Fitting an antibody to a TetR C-terminal domain

How can one binder satisfy both exposed hydrocarbon and a polar, lysine-rich rim? Nonpolar side chains reward burial, while charged and hydrogen-bonding groups need partners to replace the water they lose. This is the problem posed by a largely helical site on a TetR C-terminal Firmicutes type domain-containing protein from Bacillales. The binder is an antibody Fv.

Target: MWFEYFKEHKPFFASLFRSNSTLSFQKKFLTFIMGELEKKLNTNTSVNKNIDTHIVLKFLGTAVMGILESYVLDEIDNDVEYVATQVGELMRRNI

Starting design: VH: QVQLVQSGAEVKKPGASVKVSCKASGYTFTDLDINWVRQAPGQGLEWIGVIDPGDGDTWLDQKFKDRVTITVDKSTSTAYMELSSLRSEDTAVYYCARLDTEIKVMDYWGQGTLVTVSS VL: EIVLTQSPATLSLSPGERATLSCRASESLDLIFWSGLNWFQQKPGQPPKLLIHAASTLASGVPSRFSGSGSGTDFTLTISSLEPEDFAVYFCQQDLQLPNTFGGGTKVEIK

The predicted pose of the binder on its target:
Amino acid sequence: MWFEYFKEHKPFFASLFRSNSTLSFQKKFLTFIMGELEKKLNTNTSVNKNIDTHIVLKFLGTAVMGILESYVLDEIDNDVEYVATQVGELMRRNI
Amino acid sequence: QVQLVQSGAEVKKPGASVKVSCKASGYTFTDLDINWVRQAPGQGLEWIGVIDPGDGDTWLDQKFKDRVTITVDKSTSTAYMELSSLRSEDTAVYYCARLDTEIKVMDYWGQGTLVTVSS
Amino acid sequence: EIVLTQSPATLSLSPGERATLSCRASESLDLIFWSGLNWFQQKPGQPPKLLIHAASTLASGVPSRFSGSGSGTDFTLTISSLEPEDFAVYFCQQDLQLPNTFGGGTKVEIK
């Protein structure tokens, strides 16, 4: 599970988020998240129809990455299971 | 209260076509996709395809692509599924289903339409 | 396409017993933080009824004796204490990719 991995390696990811935000870890990680979202979209063909696909993927991808960053930096004071459940629900409602 | 009401049972010969209707009520018809699923007697469920009622855009399972046409009539809030070149293995109950607005899962189903294909 | 394999095909139990139903996917159903695996109940002559979505979330109005668990490729539906109305066929379904696919079903029957 994704969040268990982030919990297990939390100091490492916190270090990455603090140290470089442009053409490094965060850009590569956002591209990965967008790729996962794009690969698995078509269970509801009417959601986000007539909205530019790249903009939708960027919108959702940055939101997910921002929440992961907040989690590893202790800006969200909840356990990993709760955060994962809440983010998963938000993503499902918007994909 | 969301309702999907389907047309009545059909008996067809091999090689014929069948068109099943699904009339929607209790929500804005063009807002949410309609899925079609079938179930052969004593068998599992098989997804056929989906239509966006707003613009008529469809996505059909490859194994039905050449034989299935899914359409809508916005003026009557009715979706249709037509299956051509019928064979005995097409004998099944055909369902229409709509996603729930929040969880996006097929939670609203029509009552089913039995299509029997026999010589 | 994603193949879902359910086991056992038939589960013969008495009221009050615990039922454990398995669904295995041919590839991971995880999308970052949740799983695209749903459970349905179907009684003769009726359409399927949603029980569980996102592997573990109970649908509105479904009794708490139903629970879902699992992630990745292995999923379980549990009925903690069977009631007479729970003897039915249960299907898993994935909604992660088109075409959506269903498992072959598990029939829970009275012993």

All structures and binding outcomes here are computational estimates, and none has been measured. H: and L: mark the antibody's heavy and light chains, and unprefixed residues belong to the target. Numbering runs sequentially along each chain, without an antibody numbering scheme. Each variant is built on and compared with the current lead, initially the starting design.

Q: In CDR-L1, L:Phe33 lies against Trp2, Phe3, Val64, Leu68, Ala84, Val87 and Met91. Is L:F33V a help, a hindrance, or neither?

A: A large predicted help, and it becomes the current lead. Valine keeps only Phe3, Ala84 and Val87, but the L:Asp30 backbone now hydrogen-bonds to Trp2, and H:Lys104 to the Arg92 backbone. The smaller side chain may let the antibody settle more favorably, outweighing the lost contacts.

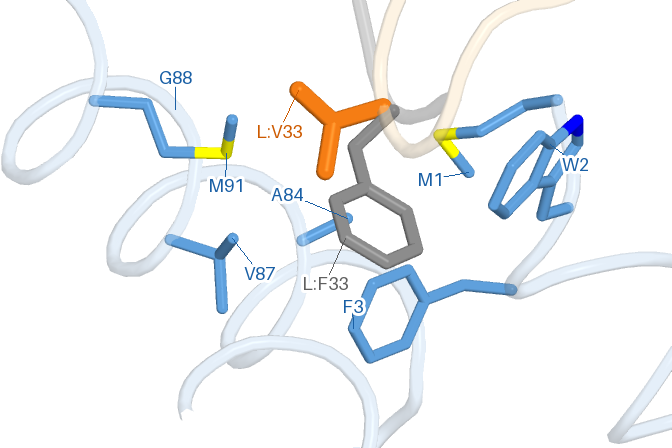
L:F33V beside Phe3, Ala84 and Val87, with the old side chain gray, the new one orange and target residues blue. Here and below, any dashes link polar atoms that lie close in one sampled model; the text follows the consensus of the predictions, so the two can differ.

Q: H:Gly54 in CDR-H2 grazes Lys49, and L:Gly36 in CDR-L1 has no lasting contact. Which way does binding move with H:G54S and L:G36L?

A: Upward, in the prediction, and both are carried forward. Serine hydrogen-bonds to Lys49, and leucine rests against Lys40, whose long hydrocarbon stem suits a nonpolar neighbor. Either could explain the gain.

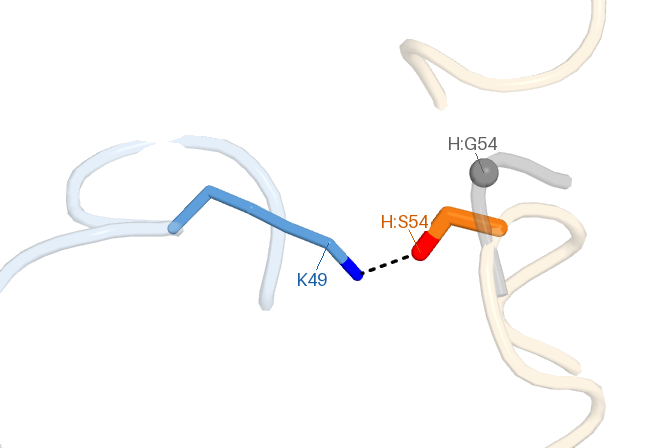
H:G54S beside Lys49.

Q: H:Asp31 in CDR-H1 brushes Ser46. L:Trp34 covers Gly88, Met91 and Ile95, L:Leu36 meets Lys40, and L:Leu98 in CDR-L3 meets Asn42 and Thr43. What is the outcome of H:D31S, L:W34H, L:L36E and L:L98S?

A: A predicted reduction. The pose shifts, H:Ser31 makes no lasting contact, histidine trades Ile95 for Arg92, and L:Ser98 meets Thr43 and Asn44. Glutamate forms salt bridges with Lys40 and Arg92, but these may not repay the lost nonpolar surface and heavy-chain hydrogen bonds to Thr45.

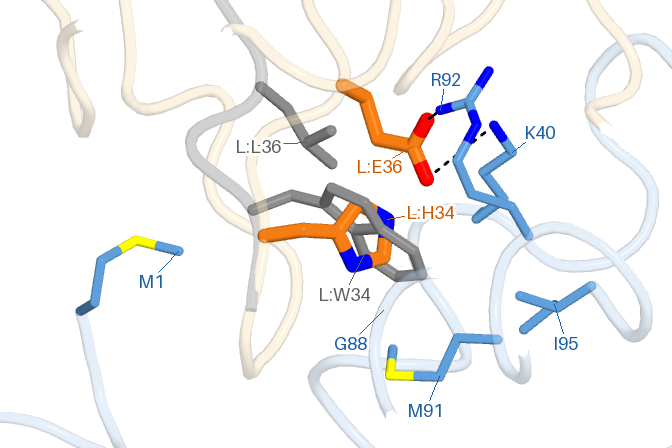
L:W34H and L:L36E near Lys40, Gly88, Met91 and Arg92.

Q: H:Asp33 hydrogen-bonds to Thr45 and H:Ser54 to Lys49. H:Leu99 in CDR-H3 touches Asn44, and L:Leu98 touches Asn42 and Thr43. Would H:D33H, H:S54Y, H:L99N and L:L98D hurt the grip?

A: Yes, the modelled grip weakens greatly. Histidine bonds to the Asn44 backbone instead of Thr45, tyrosine leaves Lys49, and both leucine replacements make only glancing contact. Hydrogen bonds and packing suffer together, so no single mutation can be blamed.

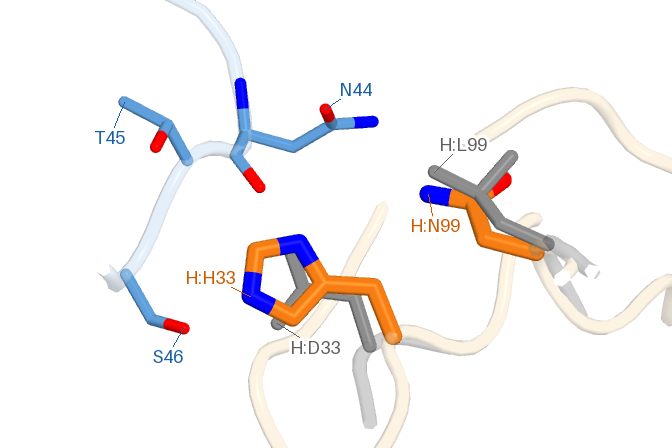
H:D33H and H:L99N near Asn44, Thr45 and Ser46, with the old binder overlaid on the new pose.

Q: H:Leu99 touches Asn44. In CDR-L3, L:Leu96 skims Lys39, Lys40 and Thr43, and L:Asn100 skims Thr43. Is binding preserved, improved or reduced by H:L99I, L:L96Y and L:N100D?

A: Preserved, by the calculation, so the current lead stays. Isoleucine keeps Asn44, and aspartate finds no partner. Tyrosine hydrogen-bonds to Glu36 and leans on Lys39, but H:Ser54 loses its bond to Lys49, so gains and losses may cancel.

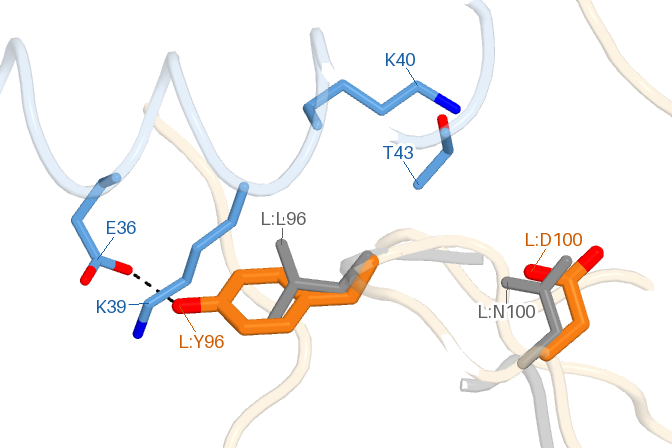
L:L96Y and L:N100D near Glu36, Lys39, Lys40 and Thr43.

Q: With H:Asp31 brushing Ser46 and H:Leu99 against Asn44, what is your verdict on H:D31E plus H:L99I?

A: Neither help nor hindrance is predicted, and neither mutation is kept. The glutamate's backbone bonds to Ser46 and isoleucine holds Asn44. H:Asp33 gains bonds to Ser46 while losing one to Thr45, which looks like an even exchange.

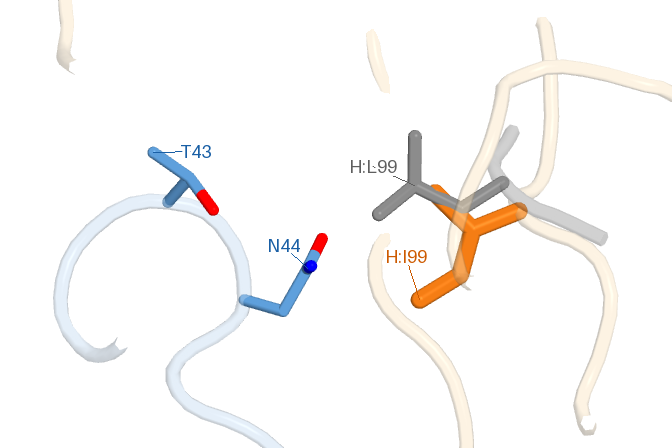
H:L99I beside Thr43 and Asn44.

Q: L:Leu96 sits loosely by Lys39, Lys40 and Thr43. In which direction does L:L96Y alone move binding?

A: No directional change is computed, and the current lead stands. The hydroxyl again reaches Glu36 and the side chain meets Lys39. A hydrogen bond to an exposed carboxylate may be worth little more than the water it displaces.

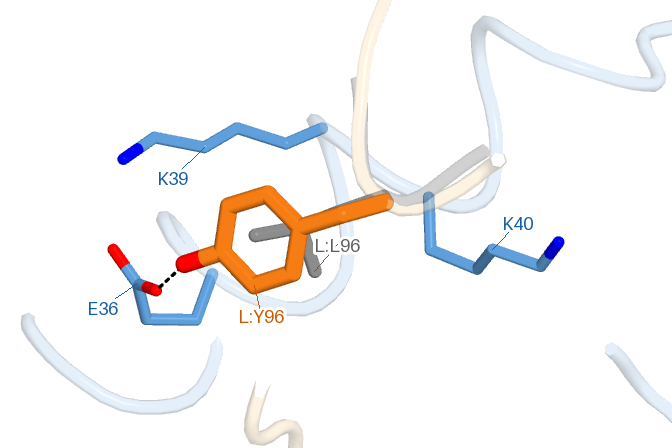
L:L96Y beside Glu36, Lys39 and Lys40.

Q: H:Asp31, H:Leu99 and L:Leu96 sit as before, while H:Met106 in CDR-H3 stays clear of the target. What comes of H:D31E, H:L99I, H:M106I and L:L96Y together?

A: A predicted improvement, and all four enter the current lead. H:Ile99 and L:Tyr96 repeat their earlier contacts, H:Glu31 grazes Ser46 and Val47, and H:Ile106 stays off the target. H:Asp33 gains Asn44 and Ser46, while H:Ser54 loses its Lys49 bond. H:M106I is the only newcomer and might shape its loop, but the other three could also be cooperating. The contacts do not settle it.

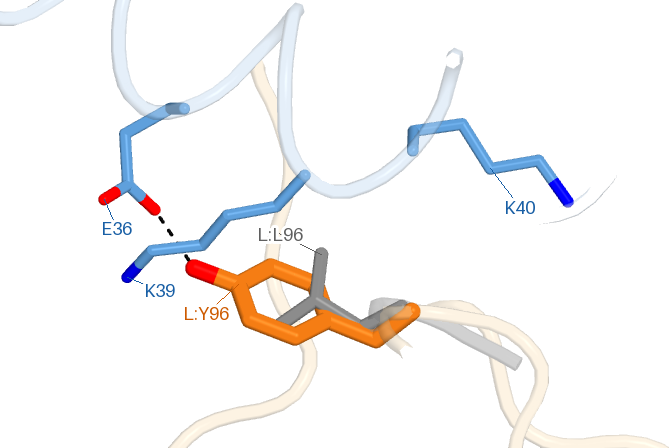
L:L96Y with Glu36, Lys39 and Lys40 around it.

Q: H:Ile103 in CDR-H3 just reaches Arg92, and L:Leu31 in CDR-L1 nestles against Glu36, Leu37 and Lys40. Would H:I103D with L:L31I weaken binding?

A: Yes, sharply in the model. Aspartate and the neighboring H:Glu102 both form salt bridges with Arg92. However, L:Ile31 loses Lys40, L:Asp95 loses its backbone bond to that lysine, and L:Trp34 leaves Gly88. Branching nearer the backbone may disturb the CDR-L1 fit, though the aspartate could share the blame.

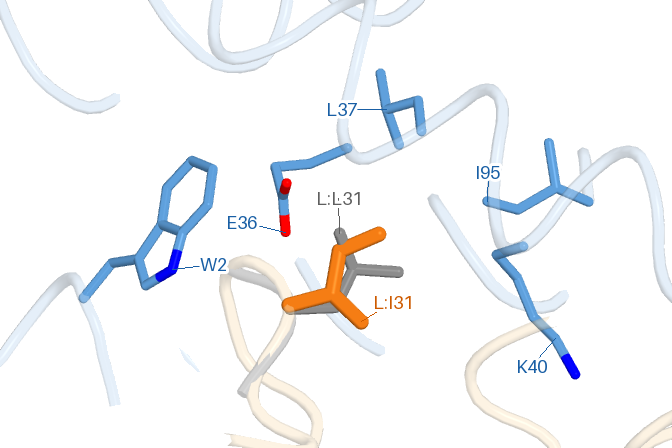
L:L31I among Glu36, Leu37 and Lys40.

Q: L:Asp30 touches Met1. L:Ile32 bonds backbone to backbone with Trp2 and fits among Trp2, Phe3, Leu37, Val64 and Met91. L:Trp34 covers Gly88, Met91, Arg92 and Ile95, and L:Tyr96 engages Glu36 and Lys39. Is binding preserved, improved or reduced by L:D30S, L:I32P, L:W34G and L:Y96L?

A: Greatly reduced, the prediction says, and the antibody cannot be placed reliably, so new contacts are unknown. Proline has no backbone NH to donate and glycine has no side chain to bury, so these two plausibly dismantle the hydrophobic anchor.

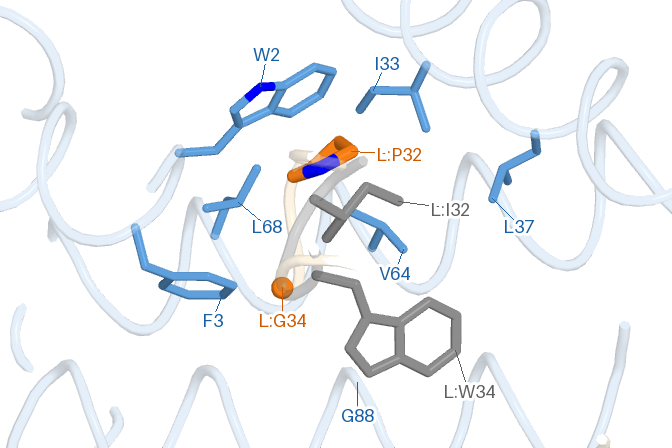
L:I32P and L:W34G near Trp2, Phe3, Leu37, Val64 and Gly88.

Q: L:Leu31 meets Glu36, Leu37 and Lys40, and nearby L:Ser35 brushes Met1. Are L:L31F and L:S35K a help, a hindrance, or neither?

A: A large predicted hindrance. Phenylalanine keeps those neighbors and adds Ile95, while lysine only skims Met1 and Glu4. Across the interface, H:Asp33 and H:Ile99 let go of Asn44. The bulkier ring may tilt the antibody, although its effect is not isolated.

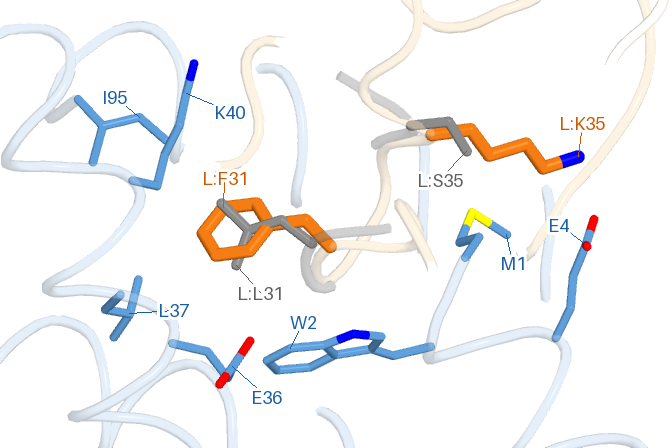
L:L31F and L:S35K near Met1, Glu4, Leu37, Lys40 and Ile95.

Q: H:Asp33 touches Asn44 and bonds to the Thr45 and Ser46 backbones and to the Ser46 side chain. H:Ile99 touches Asn44, and L:Asp95 in CDR-L3 holds Lys40 by a salt bridge and a backbone hydrogen bond. Which way do H:D33E, H:I99V and L:D95N take binding?

A: Steeply downward in the model. Glutamate merely grazes Thr43 and Thr45, valine loses Asn44, and asparagine gives up both links to Lys40. Conservative-looking mutations can evidently be costly where exact reach or charge matters.

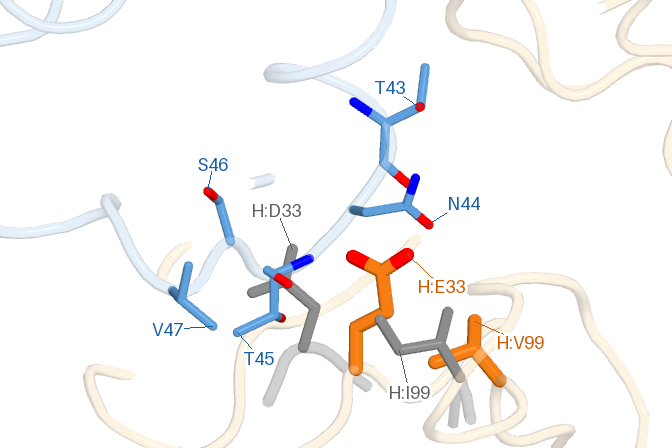
H:D33E and H:I99V near Asn44, Thr45 and Ser46.

Q: H:Asp33 holds that same network, and L:Asn100 skims Thr43. What is the outcome of H:D33A with L:N100S?

A: A computed reduction. Alanine has no side-chain acceptor and only brushes Asn44 and Ser46, while serine drifts from the target. H:Asp52 also loses its bond to Thr45. Since L:Asn100 had so little contact, the missing carboxylate is the likelier cause.

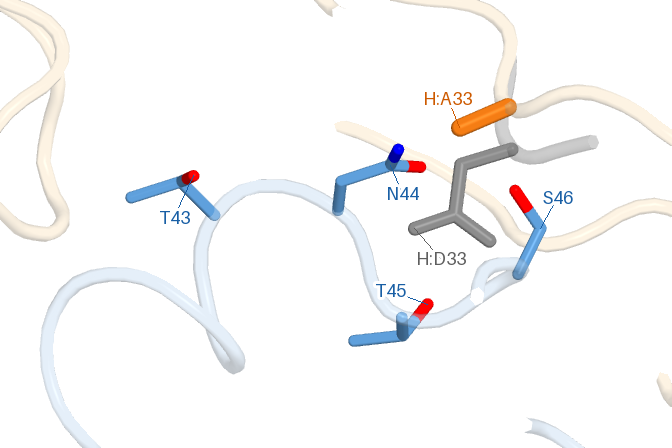
H:D33A beside Asn44, Thr45 and Ser46.

Q: H:Leu32 in CDR-H1 grazes Ser46, H:Asp55 in CDR-H2 forms a salt bridge with Lys49, and L:Leu36 rests against Lys40. Would H:L32V, H:D55L and L:L36I hurt the grip?

A: No, they are predicted to improve it, and all three join the current lead. Valine still grazes Ser46, H:Leu55 leaves Lys49, and isoleucine loosens on Lys40. Elsewhere, L:Asp30 and L:Leu31 engage Trp2 and L:Gln97 meets Lys39. The mutated residues' own contacts do not explain the gain, which may come from better seating of the light chain.

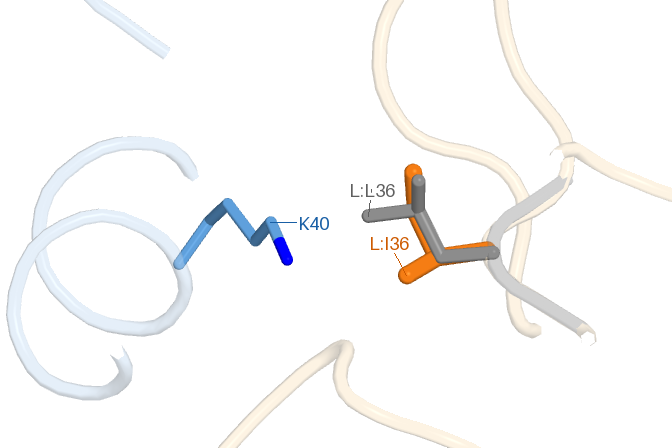
L:L36I beside Lys40.

Q: L:Gln97 in CDR-L3 lies along Lys39. Is binding preserved, improved or reduced by L:Q97E?

A: Preserved, as modelled, so glutamine stays. Glutamate forms a salt bridge with Lys39, but partly stripping water from both charges probably offsets their attraction.

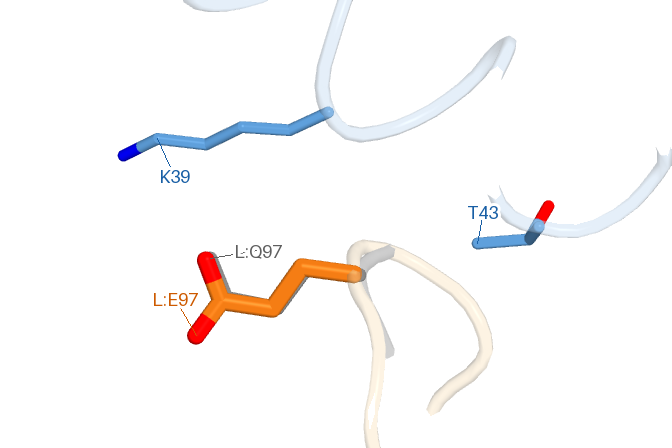
L:Q97E beside Lys39 and Thr43.

Q: H:Asp33 grips Asn44 through Ser46, L:Ile36 brushes Lys40, and L:Leu98 touches Asn42 and Thr43. What is your verdict on H:D33S, L:I36F and L:L98M?

A: A severe hindrance is predicted. Phenylalanine settles against Lys40 and methionine keeps leucine's partners, but serine disengages, and H:Asp52 loses Thr45 and Ser46. Losing the aspartate is again the likeliest cause, since every variant replacing it fares worse, although none replaces it alone.

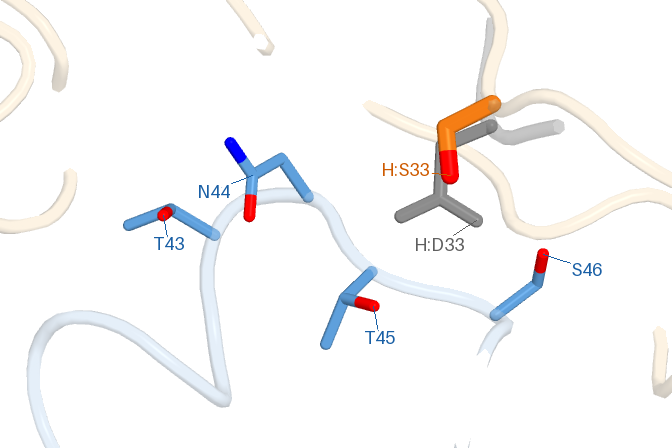
H:D33S near Asn44, Thr45 and Ser46.

The best design overall is the one produced by H:L32V, H:D55L and L:L36I. It also carries L:F33V, H:G54S, H:D31E, H:L99I, H:M106I and L:L96Y. Its interface is modelled with confidence, and its predicted binding is far better than the starting design's.

Final design: VH: QVQLVQSGAEVKKPGASVKVSCKASGYTFTEVDINWVRQAPGQGLEWIGVIDPSLGDTWLDQKFKDRVTITVDKSTSTAYMELSSLRSEDTAVYYCARIDTEIKVIDYWGQGTLVTVSS VL: EIVLTQSPATLSLSPGERATLSCRASESLDLIVWSILNWFQQKPGQPPKLLIHAASTLASGVPSRFSGSGSGTDFTLTISSLEPEDFAVYFCQQDYQLPNTFGGGTKVEIK

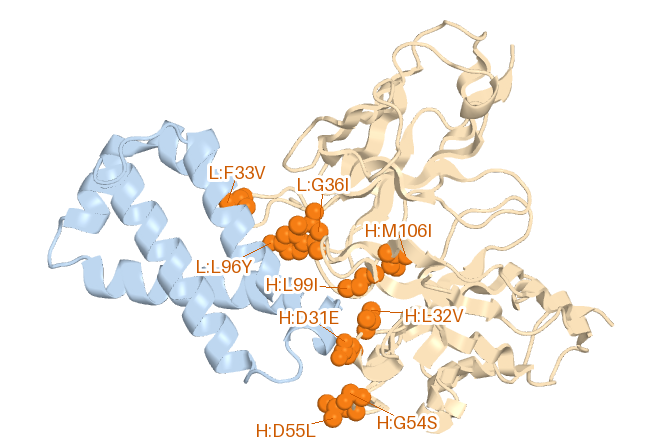
The whole final complex, with the target pale blue, the binder pale orange and side chains that differ from the start as orange spheres.

What does this target want? The predictions favor a nonpolar CDR-L1 of carefully matched size: L:Leu31 against Trp2, Glu36 and Lys40, L:Ile32 among Trp2, Phe3, Leu37, Val64 and Met91, and L:Trp34 over Gly88, Met91, Arg92 and Ile95. At L:33, valine outperforms phenylalanine, the only gain traced to a single mutation.

Along the polar rim, they favor short carboxylates, with H:Asp33 and H:Asp52 at Thr45 and Ser46, and L:Asp95 at Lys40. Aliphatic H:Ile99 and L:Leu98 cover Asn42 through Asn44, while H:Lys104 reaches Val47, Ile95 and the Arg92 backbone.

They argue against replacing H:Asp33, reshaping L:Leu31, or putting proline at L:32 and glycine at L:34, although these warnings all come from combined mutations. They also give little reason to chase salt bridges. Those added at Lys39, Lys40 and Arg92 come with no predicted gain, and the best design gives up one to Lys49.